# Substitutions in a minibinder against Staphylococcus RsfS

The target is the ribosomal silencing factor RsfS from Staphylococcus.

Target sequence: MQVEQILDIAIKAVESKKAEEVISLNLEGIHDMADYFVICHGSNELQVQAIGRAVKEAADKEGINVSVFEGLNEARWILLDLSGVIVHIFHKDERGYYNIEKLYRDAPMKTYEEAY

Starting binder: MKLKKFSERQKKALEKAIKRFEKKNKDPEVKEFLKLFIKFLAVSVPNEPGLFLILAIIIIDNIEQIEEVFEPLVKDAIKFLEEKKKQ

Predicted starting complex, target first:
Amino acid sequence: MQVEQILDIAIKAVESKKAEEVISLNLEGIHDMADYFVICHGSNELQVQAIGRAVKEAADKEGINVSVFEGLNEARWILLDLSGVIVHIFHKDERGYYNIEKLYRDAPMKTYEEAY
Amino acid sequence: MKLKKFSERQKKALEKAIKRFEKKNKDPEVKEFLKLFIKFLAVSVPNEPGLFLILAIIIIDNIEQIEEVFEPLVKDAIKFLEEKKKQ
Repeated sequence: MQVEQILDIAIKAVESKKAEEVISLNLEGIHDMADYFVICHGSNELQVQAIGRAVKEAADKEGINVSVFEGLNEARWILLDLSGVIVHIFHKDERGYYNIEKLYRDAPMKTYEEAY
Repeated sequence: MKLKKFSERQKKALEKAIKRFEKKNKDPEVKEFLKLFIKFLAVSVPNEPGLFLILAIIIIDNIEQIEEVFEPLVKDAIKFLEEKKKQ
């Protein structure tokens, strides 16, 4: 499965639980740690957990290896590594504290609008 | 096995980040601040090894921009380190 397909699966999964301010950052050729970051947030702990579970379930359904799934219980910053697509799911109050997307402003970025 | 793949890629990324930092930064005060900041992260960020590793890589590679972008985190780190000195 190509990384762009994994990215699309991750994006659709976070969108399915109405994740807010969804972006992706293409880190290929910029940093060794990942191929892509997906960054989003939820408005409360239950939504953050629902988003995290949705990504894990979508990855499992597609047979994508999930090497990391951390932070679910605290629901402040959930991390999933979908074979080089790293999904960051923040509680809205934590996203600005870490502000990680602003460090990669030079990476190709896509923004995603939530559909109703 | 699955954790091994994540750990190896991120460990290599960390090693490269440290080497890039050491090539760019000869100022011992910057190096000492980074060491103390990493200690702060180890006790203050959630006890999740993947989160810590990712954040450590990000901080090391972006140390020159850290105050501008990570302002609240840096303020908390400074407060933490100042409180440790008083103890």

All structures and outcomes here are computed predictions, untested by experiment.

## Arg9→Lys + Asp61→Tyr

Introducing Arg9→Lys + Asp61→Tyr is predicted to lower binding sharply relative to the starting binder, the initial template. Binder Arg9 forms a salt bridge with target Asp35 and a hydrogen bond to the Asp32 backbone, while binder Asp61 hydrogen-bonds to target His31. The mutant has no reliable placement, so disruption of these polar contacts is only an inference. The template stays.

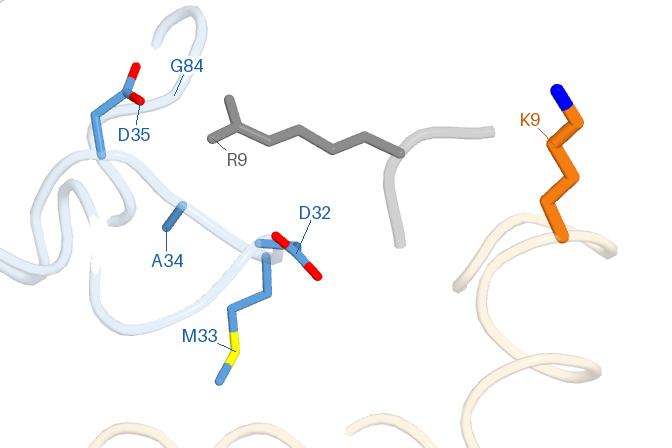
Arg9→Lys overlaid on the template's pose, with the old side chain gray, the new one orange, and target Asp32, Met33, Ala34 and Asp35 blue. Here and below, any dashes link polar atoms that lie close in one sampled model; some don't hold up in repeat predictions, and the text doesn't count them.

## Phe40→Gly + Leu73→Ile

On this prediction, Phe40→Gly + Leu73→Ile would make binding weaker. Binder Leu73 rests against target Tyr97 and Tyr98, whereas Phe40, in the binder's second helix, makes no lasting target contact. Glycine may destabilize that helix, or isoleucine may fit the tyrosines less well, but the mutant's pose is too uncertain to tell. Neither is kept.

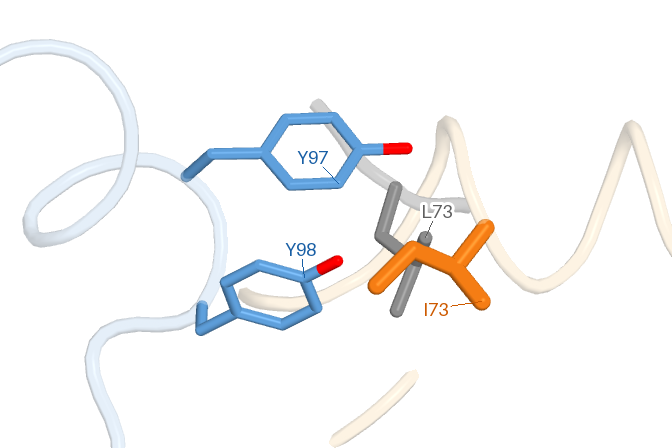
Leu73→Ile beside target Tyr97 and Tyr98.

## Glu48→Asp + Asn62→Thr

Taken as a pair, Glu48→Asp + Asn62→Thr appears to strongly disfavor predicted binding. Binder Glu48 lies against target Glu70 despite their like charges, and binder Asn62 touches target Leu103. Aspartate retains the negative charge, and the branched threonine may strain the third helix. With no dependable pose the cause remains open, and the template stands.

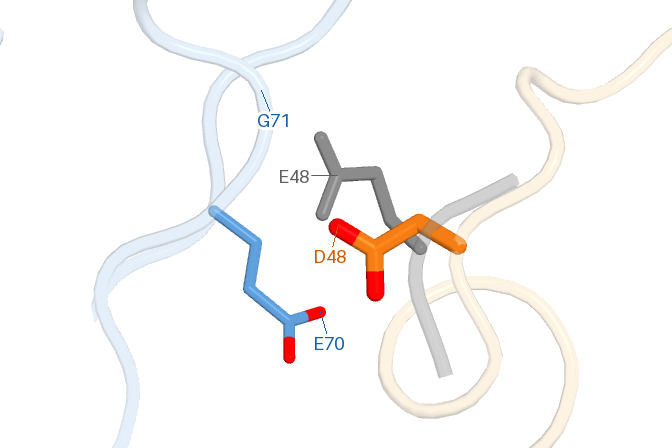
Glu48→Asp near target Glu70 and Gly71.

## Ala13→Leu + Arg20→Gln

If the binder undergoes Ala13→Leu + Arg20→Gln, its complex with the target is expected to form less readily. Binder Ala13 sits against target Asp32 and Met33, while binder Arg20 only grazes His31 and Asp32. Leucine may crowd this loop, and glutamine removes a positive charge near it, though the mutant cannot be placed with confidence. Both are dropped.

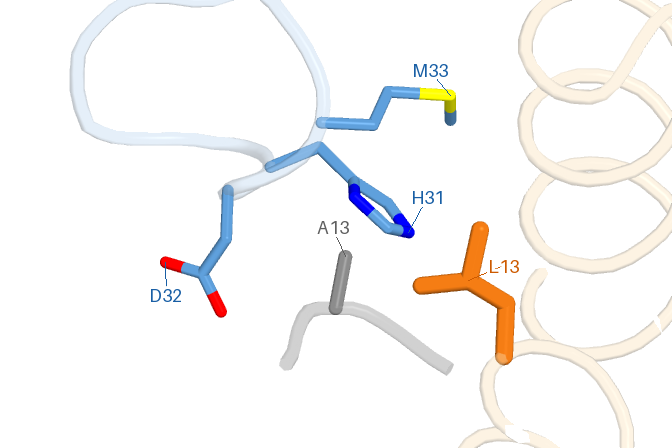
Ala13→Leu overlaid on the template's pose, with target His31, Asp32 and Met33.

## Leu3→Lys + Leu51→Ile

Introducing Leu3→Lys + Leu51→Ile is predicted to raise binding. Binder position 3 has no stable target contact either way. In the third helix, Ile51 preserves leucine's backbone hydrogen bond to target Glu70 and its packing against Trp77 and Leu79. Elsewhere, binder Arg9 gains a hydrogen bond to the target Ala34 backbone, and binder Asp61 loses packing against His31. Isoleucine may suit the hydrophobic strand surface better, but its effect is not isolated. This mutant becomes the template.

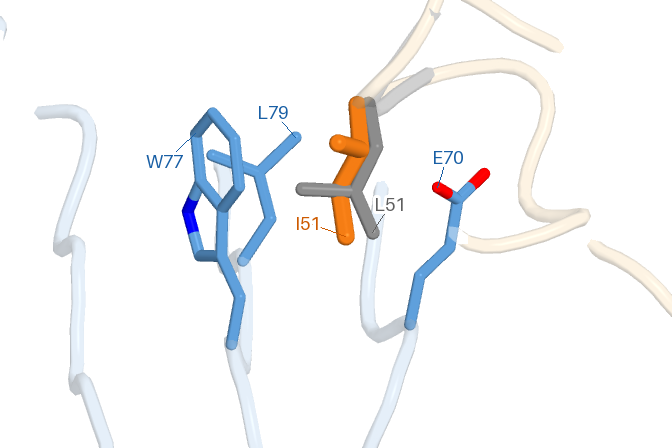
Leu51→Ile with target Glu70, Trp77 and Leu79.

## Asn62→Met + Leu73→Tyr

On this prediction, Asn62→Met + Leu73→Tyr would make binding much weaker. Binder Met62 still touches target Leu103, but Tyr73 loses leucine's hold on target Tyr97 and Tyr98. The binder shifts: its Ile58 trades target Met33 for Leu103, its Val69 leaves Lys102 and Leu103, and its Asp61 gains a hydrogen bond to Tyr104. The lost packing probably outweighs these gains, and the pair is discarded.

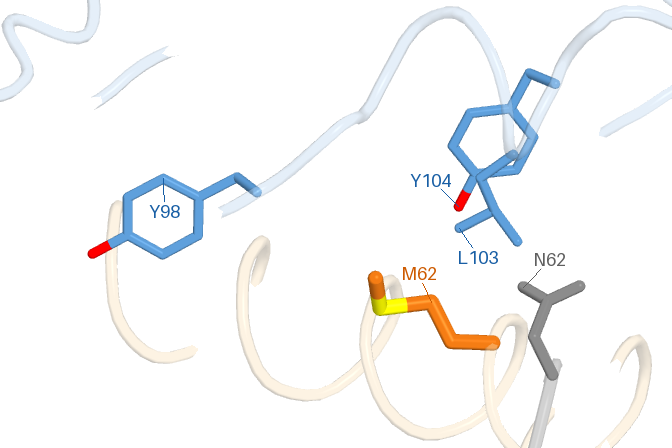
Asn62→Met with target Tyr98, Leu103 and Tyr104.

## Arg9→Lys + Leu73→Val

Taken together, Arg9→Lys + Leu73→Val appears to disfavor modelled binding. Binder Val73 retains contact with both target tyrosines. Lys9, however, loses arginine's salt bridge to target Asp35 and its hydrogen bonds to the Asp32 and Ala34 backbones, and binder Gln10 releases the Met33 backbone. This suggests that positive charge alone cannot replace arginine's several hydrogen-bond donors, although valine may contribute. The template is unchanged.

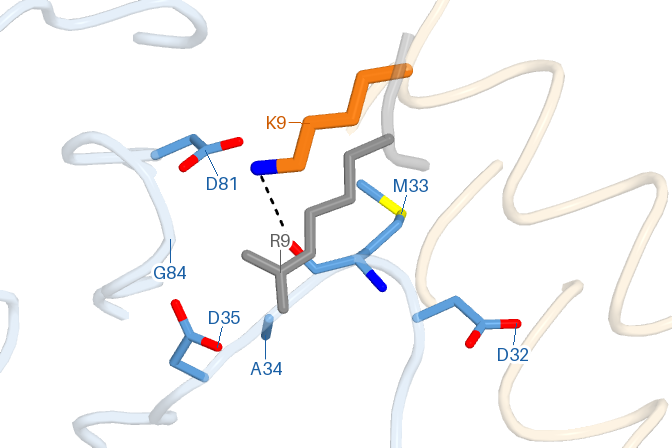
Arg9→Lys with target Asp32, Met33, Ala34, Asp35 and Gly84.

## Lys16→Glu + Val69→Leu

With Lys16→Glu + Val69→Leu, the complex is expected to form about as readily. Binder position 16 gives up its salt bridge to target Asp32, and binder Leu69 keeps target Leu103 but loses Lys102. The contacts do not explain why this costs so little. The salt bridge may be dispensable, or the substitutions may offset each other. Neither is carried forward.

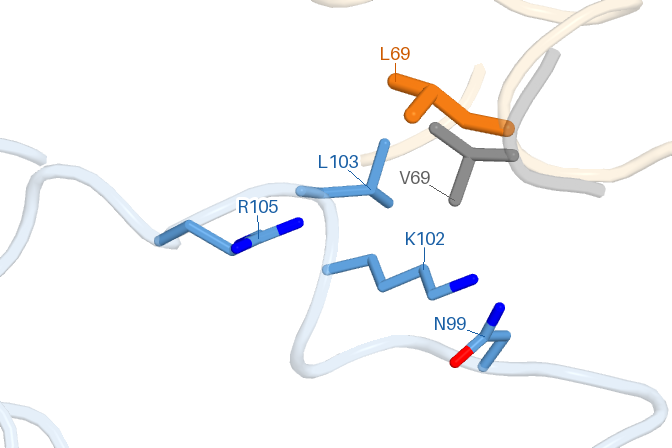
Val69→Leu with target Asn99, Lys102, Leu103 and Arg105.

## Glu48→Leu + Pro49→Ala

Introducing Glu48→Leu + Pro49→Ala is predicted to leave binding essentially intact. Binder Leu48 removes a like-charge pairing with target Glu70 but only brushes the surface that glutamate rests on. Binder Ala49, which has the amide hydrogen that proline lacks, gains a backbone hydrogen bond to Glu70. Better polar chemistry may balance the lost packing. The template stays.

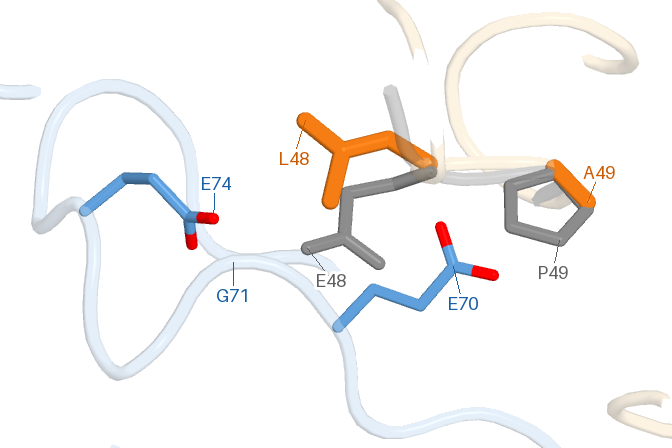
Glu48→Leu + Pro49→Ala near target Glu70, Gly71 and Glu74.

## Val69→Leu + Asp76→Ser

On this prediction, Val69→Leu + Asp76→Ser would make binding weaker. Binder Leu69 still meets target Lys102 and Leu103, and Ser76 inherits aspartate's hydrogen bond to target Tyr97. Binder Ile58 loses target Met33, but it also does so in the neutral Lys16→Glu + Val69→Leu mutant. Suspicion therefore falls tentatively on serine, a weaker hydrogen-bond acceptor than a carboxylate. The pair is set aside.

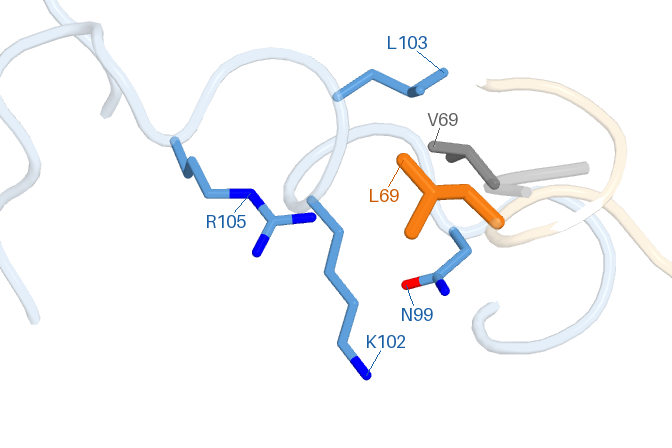
Val69→Leu beside target Asn99, Lys102, Leu103 and Arg105.

## Gly50→Val + Ile51→Phe

As a pair, Gly50→Val + Ile51→Phe appears to heavily disfavor computed binding. Both template residues hydrogen-bond through their backbones to target Glu70, bringing the start of the third helix close to the target's strands. Added bulk could prevent that approach, although no trustworthy pose emerges to show it. Neither substitution is kept.

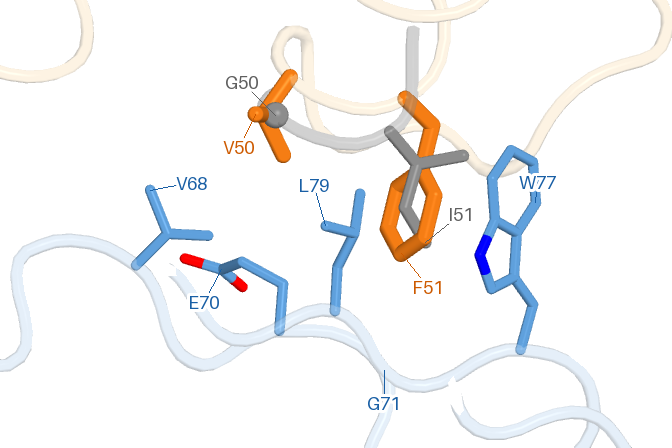
Gly50→Val + Ile51→Phe with target Val68, Glu70, Trp77 and Leu79.

## Ala13→His + Ile51→Tyr

If the binder undergoes Ala13→His + Ile51→Tyr, the complex is predicted to form far less readily. Rings replace binder Ala13, next to target Asp32 and Met33, and binder Ile51, next to target Trp77 and Leu79. As in the earlier mutants that enlarge either position, the pose is unresolved. Crowding is plausible at both sites, but neither is tested alone. The template holds.

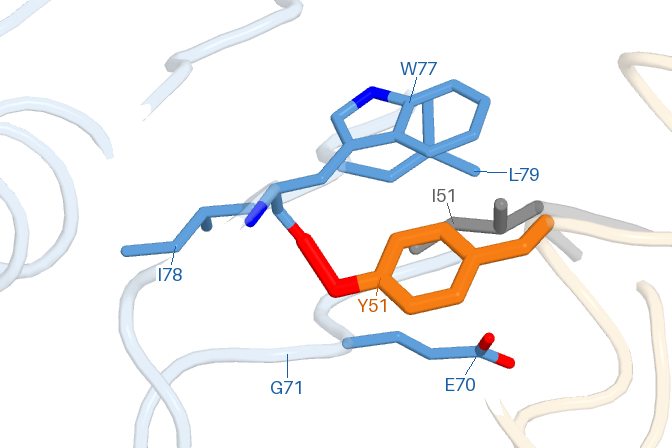
Ile51→Tyr with target Glu70, Trp77 and Leu79.

## Phe70→Asn + Pro72→Lys

Introducing Phe70→Asn + Pro72→Lys is predicted to raise binding greatly. In the binder loop before the fourth helix, Phe70 leans on target Tyr98 and Leu103. Asn70 instead hydrogen-bonds to the backbones of target Tyr97 and Tyr98, while binder Lys72 maintains proline's contact with Tyr97. Binder Asn62 gains a hydrogen bond to target Tyr104 and binder Val69 gains packing against Asn99, though binder Arg9 loses its bond to Ala34. A small amide plausibly satisfies backbone groups that a phenyl ring cannot, but the credit belongs to the pair. This mutant becomes the template.

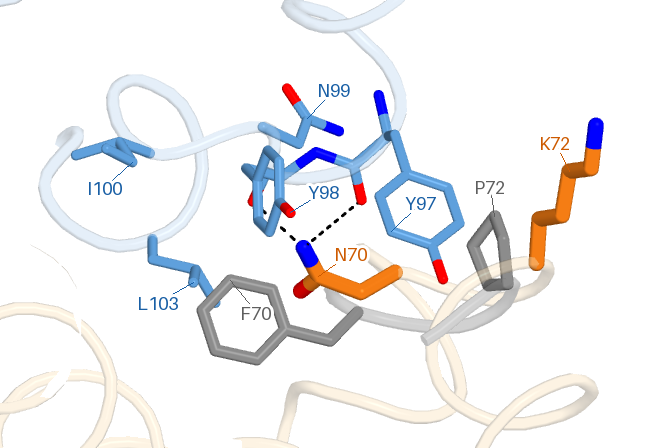
Phe70→Asn + Pro72→Lys with target Tyr97, Tyr98, Asn99 and Leu103.

## Val45→Phe + Leu55→Phe

On this prediction, Val45→Phe + Leu55→Phe would make binding stronger. Binder loop residue Val45 has no lasting target contact, whereas Phe45 reaches target Trp77 and Tyr98. Binder Phe55 meets the same two residues, as leucine does, and binder Ile58 adds target Phe37. Together the new rings probably cover this aromatic patch more fully. Both join the template.

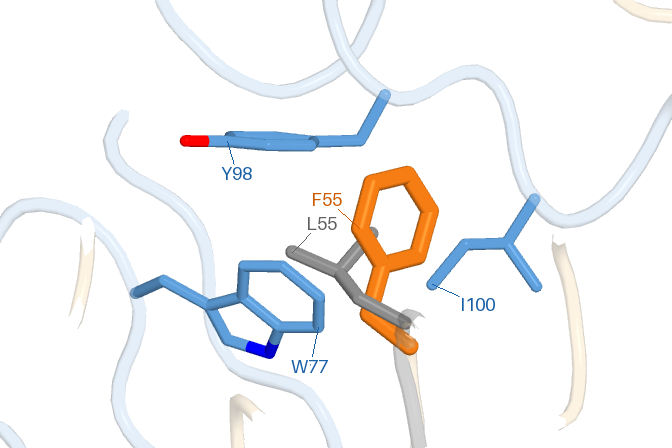
Leu55→Phe with target Trp77, Tyr98 and Ile100.

## Ile66→Val + Leu73→Phe

Taken together, Ile66→Val + Leu73→Phe appears roughly neutral for predicted binding. Binder Val66 loses only a glancing contact with target Leu103, and binder Phe73 lies against target Tyr97 just as leucine does. A ring thus seems tolerable here, so size alone may not explain the earlier Tyr73 mutant. The template is retained.

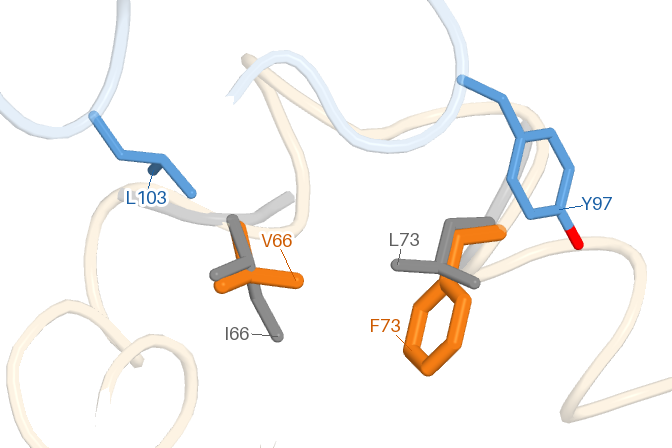
Ile66→Val + Leu73→Phe with target Tyr97 and Leu103.

## Lys3→Asn + Asn70→His

With Lys3→Asn + Asn70→His, the complex is expected to form less readily. Binder position 3 still makes no stable target contact. Binder His70 keeps the hydrogen bond to the target Tyr98 backbone and adds packing against Tyr98, Asn99 and Leu103, but loses the bond to Tyr97. Hydrogen bonds from binder Gln65 to target Arg105 and from the binder Val69 backbone to target Asn99 also disappear. This network seems to matter more than extra packing, and the pair is dropped.

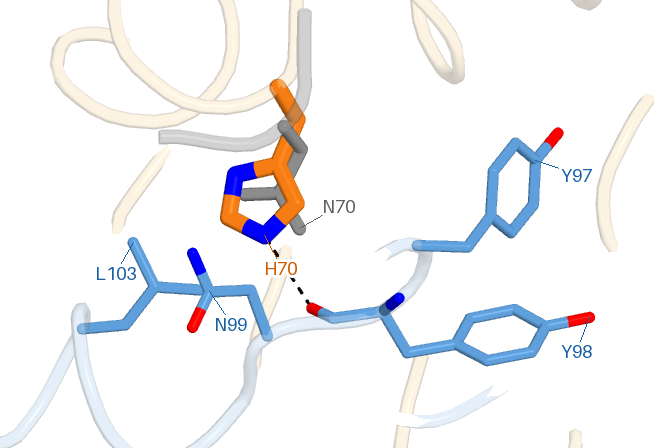
Asn70→His with target Tyr97, Tyr98, Asn99 and Leu103.

## Leu3→Lys + Val45→Phe + Leu51→Ile + Leu55→Phe + Phe70→Asn + Pro72→Lys

The best design carries these six substitutions. It has a confidently modelled interface and is predicted to bind far better than the starting binder.

Final sequence: MKKKKFSERQKKALEKAIKRFEKKNKDPEVKEFLKLFIKFLAVSFPNEPGIFLIFAIIIIDNIEQIEEVNEKLVKDAIKFLEEKKKQ

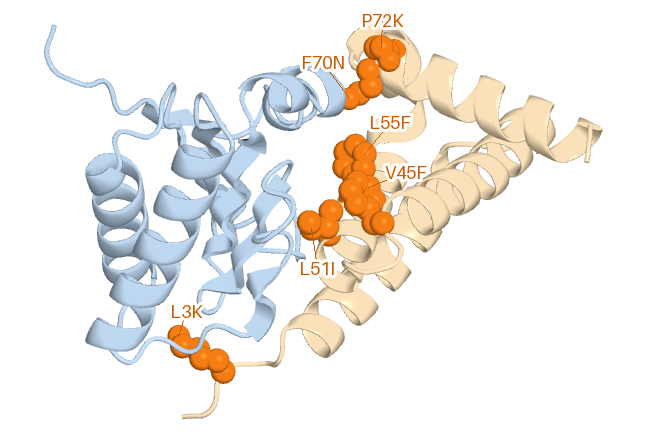
The final complex, with the target pale blue, the binder pale orange and the side chains that differ from the start as orange spheres.

The predictions favor a hydrophobic center with polar anchors around it. At the center, aliphatic binder Ile51 covers target Trp77 and Leu79, and aromatic Phe45 and Phe55 cover target Trp77 and Tyr98. Binder Ile54, Ile57 and Ile58 gather around target Met33, with Ile58 also reaching Phe37, Ile100 and Tyr104.

At the target's acidic Asp32–Asp35 loop, the favored binder residues are arginine at 9 and a small side chain at 13. Binder Gly50 and Ile51 present their backbones to target Glu70. Around target Tyr97 and Tyr98, the predictions favor a compact amide at binder position 70, accompanied by Lys72, a hydrophobic residue at 73 and probably a carboxylate at 76.

Because the substitutions come in pairs, the warnings remain inferences. The predictions argue against added bulk at binder positions 13 and 50, aromatic rings at 51, lysine at 9 and histidine at 70. They also suggest caution in replacing Asn62 or putting glycine at 40.